# Nanobody replacements against a Corynebacterium helix-turn-helix domain-containing protein

Target, the helix-turn-helix domain-containing protein: MKGVSNLKLVDHAEPIAVKSSVAASLIGIAPQTLNNWRVQGKGPKYASVGANLVVYRIADIEAWLDEHVVGGEKP

Starting nanobody binder, numbered sequentially along its chain: QVQLQESGGGLVQAGGSLRLSCAASGSISSILFMGWYRQAPGKEREQVAGIFRRGGTTYADSVKGRFTISRDNDTVYLQMNSLKPEDTAVYYCAAFSYNPDDIYDLEEYWGQGTQVTVSS

This is the structural model for those sequences.
């Protein structure tokens, strides 16, 4: 079953993550607001990459948004 | 590499409804997020609503309960109900796609905008 190496399981095995400024844009808030949330222990889960880079997995942003849906009765 | 075509804007009386559409073409398999943004005269552009590839949604506080974003294949819709004069703006569709050259950043693509005018 080696014939699928060109797919590399990108969508399942290697979840896409984005830097903090991009995550803030996707959520619709200012980057500094998201920085403040990290200090306050709020917002989506994140990870540190090296000393200076914070990243957010797209799946964790979505999960966090699902918890904060207001009036979320959708068809 | 991603092209966005907006439609559905126009003039409507307060309390009315409009439905915006944004059709994506090109390298659409790389799109992770699509959204609607608006810019009123003299104001900065703001996010109205967005939808992730897997279906998660986000909304500005000012439109929650009135606007609904949805997706059907490569087309994203914004249903706008109970419109108010303060919703008057140019509405832009945007797509954010995976960038293999900078894996923690996204490539942004923007439509040309469609005018929504809500008269009192």
């Amino acid at each position: 079953m080696k014939g699928v190496s060109n797919l590399k399981l990108v969508d399942h095995a290697e979840p896409i993550a984005v830097k903090s400024s991009v995550a803030a844009s996707l959520i619709g808030i200012a980057p500094q607001t998201l920085n403040n949330w990290r200090v306050q222990g709020k917002g989506p889960k994140y990870a540190s990459v090296g000393a200076n880079l914070v990243v957010y997995r797209i799946a964790d942003i979505e999960a966090w948004l699902d918890e904060h849906v207001v009036g979320g009765e959708k068809p | 590499q991603v092209q966005l075509q907006e439609s559905g804007g126009g003039l409507v009386q307060a309390g009315g409804s409009l439905r915006l559409s944004c059709a994506a073409s090109g390298s659409i398999s790389s799109i992770l997020f699509m959204g609607w943004y608006r810019q009123a005269p003299g104001k900065e552009r703001e996010q109205v609503a967005g939808i992730f590839r897997r279906g998660g949604t986000t909304y500005a506080d000012s439109v929650k309960g009135r606007f609904t974003i949805s997706r059907d294949n490569d087309t994203v819709y914004l249903q706008m109900n109970s419109l108010k004069p303060e919703d008057t703006a140019v509405y832009y569709c945007a797509a954010f796609s995976y960038n293999p050259d900078d894996i923690y950043d996204l490539e942004e693509y923007w439509g040309q905008g469609t005018q929504v005018t809500v008269s009192s």

All structures and outcomes here are computed, and none has been checked by experiment.

## Phe52 to Leu and Tyr59 to Phe

How does the starting binder, our baseline, respond to these CDR2 replacements?

Prediction: The pair is severely damaging. Binder Phe52 lies against target Leu26, Ile58, Ile61, Glu62 and Leu65, while Tyr59 has no consistent partner. The mutant cannot be placed reliably. Losing the ring from that largely hydrophobic patch is the likelier cause, though this pair cannot establish it.

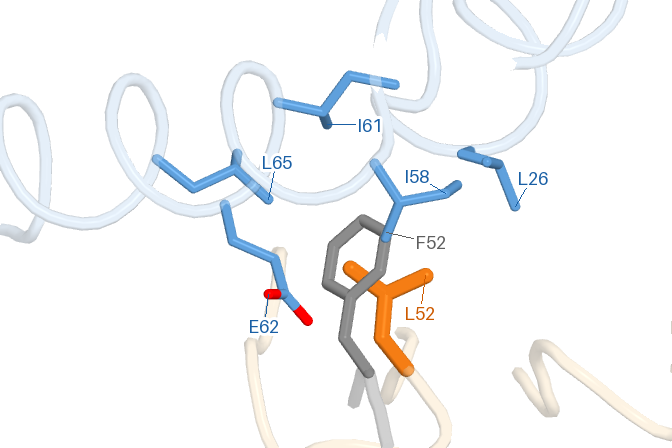
Phe52 to Leu among target Leu26, Ile58, Ile61, Glu62 and Leu65, with the old side chain gray, the new orange and target residues blue. Each close-up shows one of several predicted models, with close polar atoms joined by dashes; the discussion ignores those that don't recur across predictions.

## Gly56 to Ala

What does adding a methyl group here in CDR2 do?

Prediction: It is strongly advantageous, and this mutant becomes the baseline. Glycine only grazes target Glu62, whereas alanine rests against both Glu62 and Leu65, probably filling a small gap beside their helix.

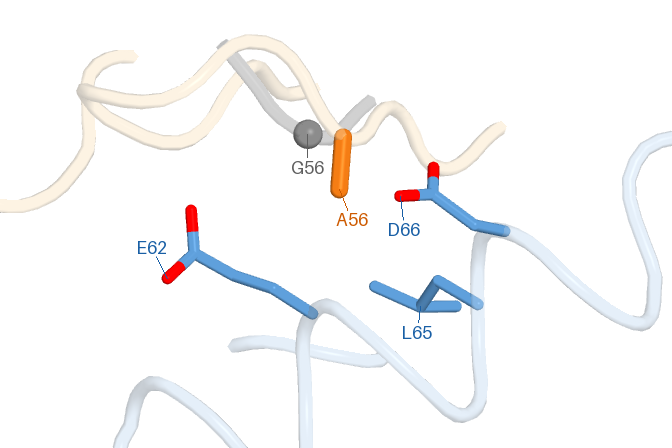
Gly56 to Ala beside target Glu62, Leu65 and Asp66.

## Phe33 to Leu and Gly55 to Ala

What follows from changing CDR1 and CDR2 together?

Prediction: The effect is very damaging. Leu33 still meets target Leu26, as phenylalanine does, and position 55 trades a faint touch on target Glu62 for one on Pro75. Binder Asp105 gains packing against target Lys19. These contacts do not explain the loss.

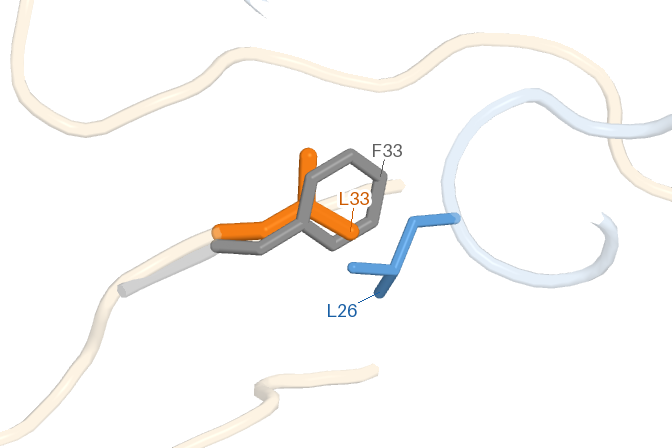
Phe33 to Leu beside target Leu26.

## Phe33 to Trp and Tyr104 to Met

How does a larger CDR1 ring fare alongside a flexible CDR3 side chain?

Prediction: Together they are highly damaging. Trp33 adds a hydrogen bond to the target's Leu26 backbone, but the binder shifts and its Gln47 loses its own bond there. Tyr104 covers target Ala17, Val18, Leu53 and Val55 and bonds backbone to backbone with Lys19; methionine merely contacts Lys19 and Leu53. Either replacement could be responsible.

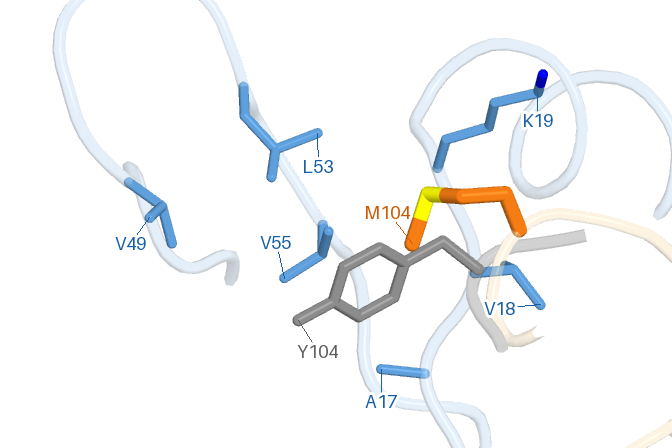
Tyr104 to Met near target Ala17, Val18, Lys19, Leu53 and Val55.

## Tyr104 to Arg

What happens with arginine at this CDR3 position?

Prediction: This replacement is severely damaging. Arginine keeps the backbone bond to target Lys19 and contact with Val18 and Leu53, but loses Ala17 and Val55. These nonpolar strand residues probably suit a broad ring better than a charged chain.

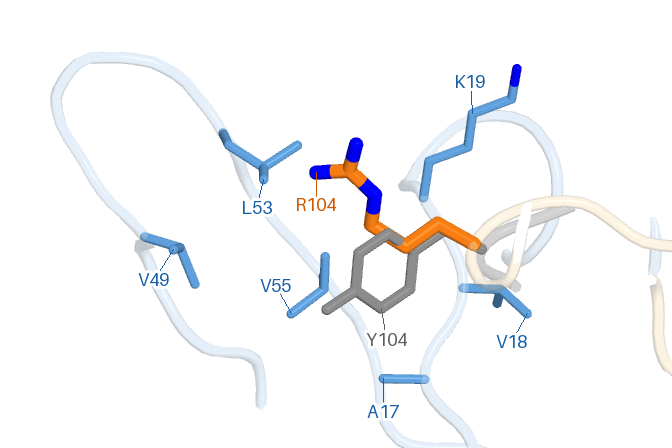
Tyr104 to Arg near target Ala17, Val18, Lys19, Leu53 and Val55.

## Phe52 to Leu

What does this replacement do with binder Tyr59 unchanged?

Prediction: Alone, it is still very damaging. No dependable binding arrangement emerges. Leucine is hydrophobic too, so the target patch between Leu26 and Leu65 seems to need phenylalanine's size or flat shape.

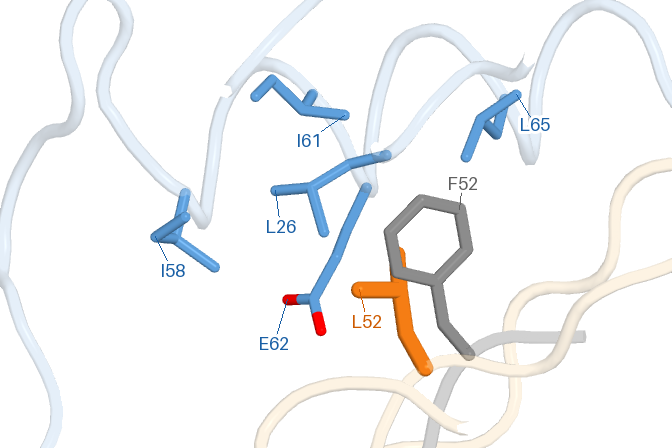
Phe52 to Leu among target Leu26, Ile58, Ile61, Glu62 and Leu65.

## Leu32 to Phe

How does an aromatic ring fare at this CDR1 position?

Prediction: The mutant is damaging. Residue 32 leaves target Ile16 for Glu14, Pro15, Leu26 and Ile58 as the binder moves. Binder Arg54 exchanges its backbone bond to target Glu62 for a salt bridge, and binder Leu106 loses target Val18 and Leu26. The ring apparently gains contacts at the expense of others.

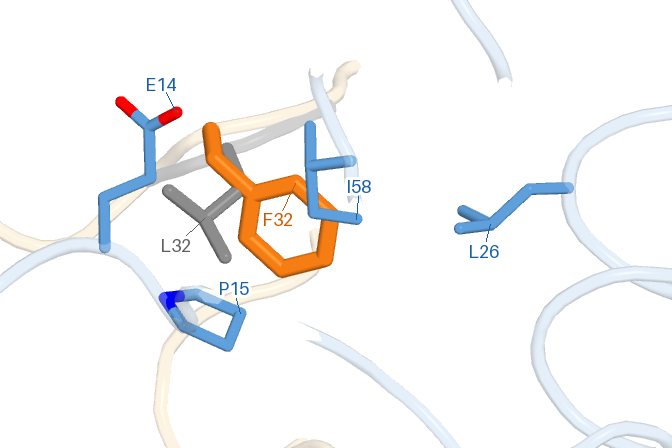
Leu32 to Phe near target Glu14, Pro15, Leu26 and Ile58, with the old binder overlaid on the new pose.

## Phe33 to Val and Arg54 to Ile

What comes of placing branched hydrophobic residues in CDR1 and CDR2?

Prediction: The combination is severely damaging. In the baseline, Phe33 touches target Leu26 and the Arg54 backbone bonds to target Glu62. The mutant has no credible placement, and the blame cannot be divided.

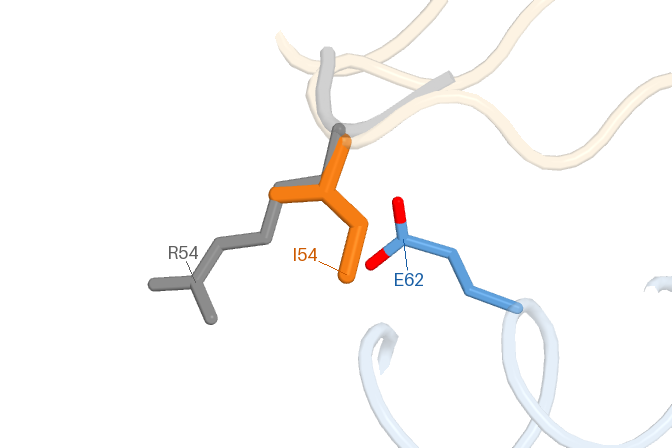
Arg54 to Ile near target Glu62, with the mutant overlaid on the baseline pose.

## Thr58 to Tyr

What if this small CDR2 residue becomes aromatic?

Prediction: Tyrosine is highly damaging. Threonine hydrogen-bonds to the target's Ile27 backbone and touches Leu65; tyrosine only leans on Ile27. The binder repositions, perhaps to accommodate the bulk, and a new salt bridge from its Arg54 to target Glu14 does not compensate.

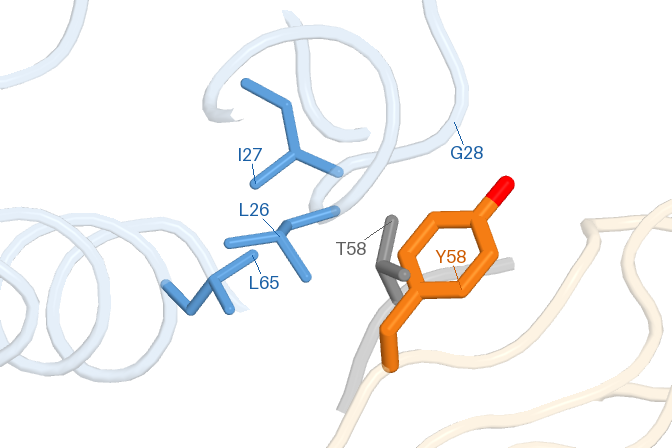
Thr58 to Tyr near target Leu26, Ile27, Gly28 and Leu65.

## Phe52 to His and Gly55 to Val

How does CDR2 take a polar ring and a bulkier neighbor?

Prediction: The result is very damaging. Where the baseline's Phe52 occupies the hydrophobic patch and Gly55 brushes target Glu62, the mutant finds no convincing fit. Histidine may cover that patch poorly, or valine may strain the loop.

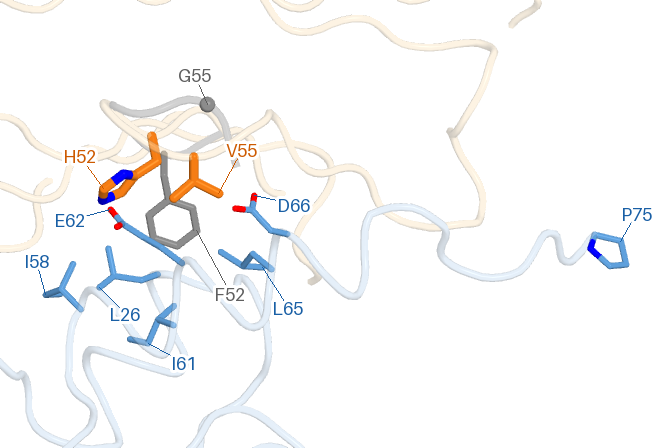
Phe52 to His and Gly55 to Val near target Leu26, Ile58, Ile61, Glu62, Leu65 and Pro75.

## Phe33 to Leu

What does leucine do here with binder Gly55 retained?

Prediction: By itself it is severely damaging. The ring that meets target Leu26 is gone, and the binder's placement becomes uncertain. This replacement could therefore account for the earlier result with Gly55 to Ala.

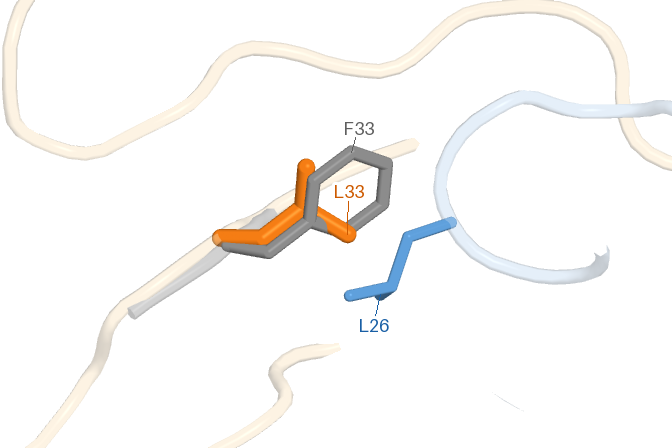
Phe33 to Leu beside target Leu26.

## Tyr59 to Val

What is the effect of shrinking this CDR2 side chain?

Prediction: Valine is tolerated, with no clear change, and the baseline stays. A glancing contact with target Gly72 disappears, the binder shifts, and its Thr58 loses target Leu65. The tyrosine seems to contribute little.

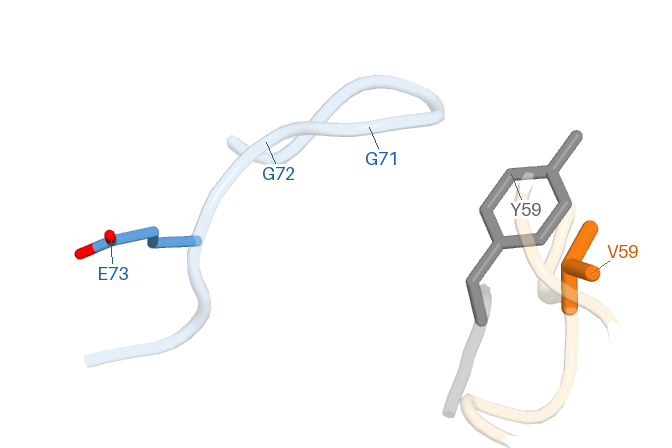
Tyr59 to Val near target Gly71, Gly72 and Glu73.

## Ile51 to Phe and Thr57 to Pro

How do added bulk and a proline affect CDR2?

Prediction: They are highly damaging as a pair. Only Thr57 skims the target, at Leu65, and neither new residue makes lasting contact. In the shifted complex, binder Arg54 and Ala56 lose their holds on target Glu62. Binder Leu32 moves from target Ile16 to Ile58, and binder Tyr37 reaches target Leu26 and Gly28. Either replacement may reshape the loop.

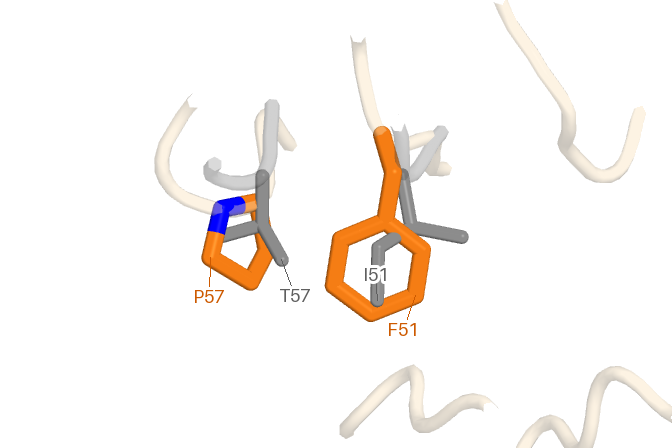
Ile51 to Phe and Thr57 to Pro, with the old binder overlaid on the new pose and no target residue close enough to draw.

## Ala56 to Lys

What does a positive charge in CDR2 do beside the target's acidic residues?

Prediction: Lysine is severely damaging. It keeps target Glu62 and forms a salt bridge with Asp66, but loses Leu65. The binder moves toward target Ser25 and Gly28, and its Arg54 and Thr58 lose their hydrogen bonds to target Glu62 and Ile27. The space that fits alanine is probably too tight for lysine.

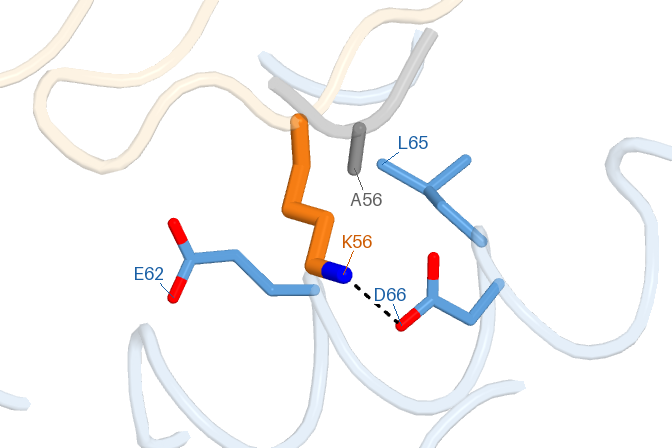
Ala56 to Lys beside target Glu62, Leu65 and Asp66.

## Arg54 to Gly and Thr58 to Val

What happens when CDR2 sheds a long side chain and a hydroxyl?

Prediction: The pair is advantageous and joins Ala56 in the baseline. Val58 gives up the hydrogen bond to target Ile27 but nestles against Ile27 and Leu65. Gly54 keeps its backbone bond to target Glu62, and the backbones of binder Gly55 and Ala56 now bond there too. Glycine may let the loop settle while valine suits the nonpolar surface, but neither effect is isolated.

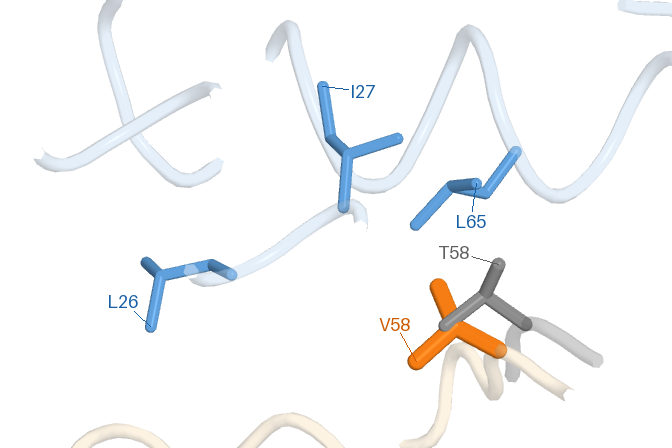
Thr58 to Val near target Leu26, Ile27 and Leu65.

## Asn99 to Asp

How does a negative charge fare here in CDR3?

Prediction: It is tolerated, making little difference, and is not carried forward. Neither residue consistently reaches the target.

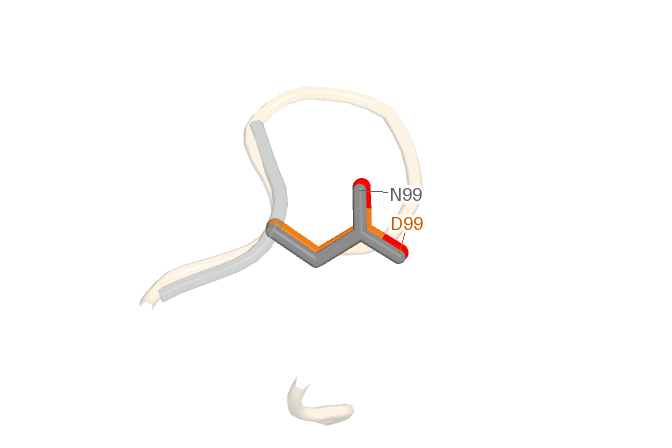
Asn99 to Asp, with no target residue close enough to draw.

## Phe96 to Tyr and Asn99 to Asp

What if that charge comes with an extra CDR3 hydroxyl?

Prediction: The mutant is tolerated, roughly level with the baseline, which stays. Both rings contact target Leu26, suggesting that the hydroxyl adds little, and residue 99 still lacks a target partner.

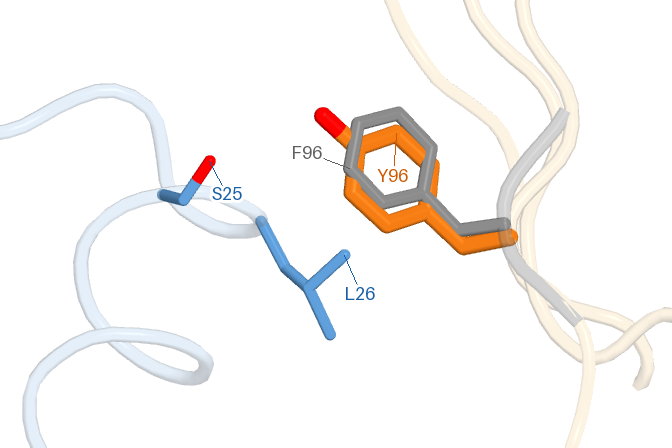
Phe96 to Tyr beside target Ser25 and Leu26.

## Ser30 to Leu and Asn99 to Asp

What does a CDR1 leucine do alongside the same charge?

Prediction: This pairing is tolerated but neutral, so the baseline holds. Neither position steadily engages the target before or after.

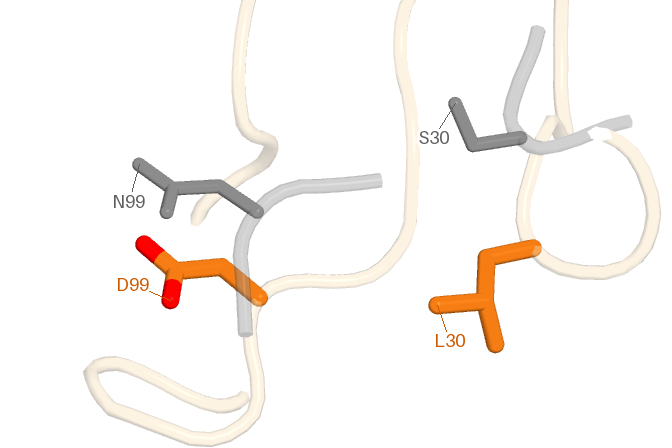
Ser30 to Leu and Asn99 to Asp, with no target residue close enough to draw.

## The resulting design and what the target favors

The best design carries Arg54 to Gly, Gly56 to Ala and Thr58 to Val. It is predicted to be far better than the start, with a confidently modelled interface.

Final sequence: QVQLQESGGGLVQAGGSLRLSCAASGSISSILFMGWYRQAPGKEREQVAGIFRGGATVYADSVKGRFTISRDNDTVYLQMNSLKPEDTAVYYCAAFSYNPDDIYDLEEYWGQGTQVTVSS

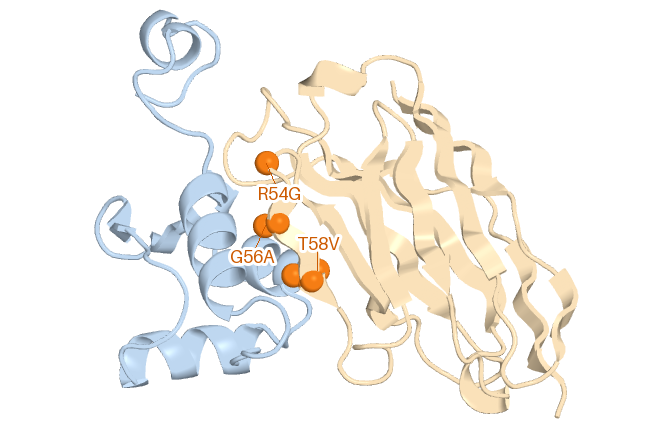
The final complex, with the target pale blue, the binder pale orange and side chains that differ from the start as orange spheres.

Against the target's helices, the predictions favor phenylalanine at binder position 52, alanine at 56 and a compact residue at 58. Gly54 with Val58 is the preferred combination, with the loop's backbone bonding to target Glu62. Around target Leu26, they favor binder Phe33 and accept either phenylalanine or tyrosine at 96.

Along the target's strands and the adjoining Ile16, they favor binder Tyr104 and Leu32. Binder Gln47, Asp105 and Leu106 supply a hydrogen bond, a salt bridge and hydrophobic contact respectively, though no mutant tests them.

The predictions disfavor leucine at 33 or 52, arginine at 104, and bulky residues at 32, 56 or 58, even when a new salt bridge appears. Peripheral positions 30, 59 and 99 accept the replacements tried without a predicted gain.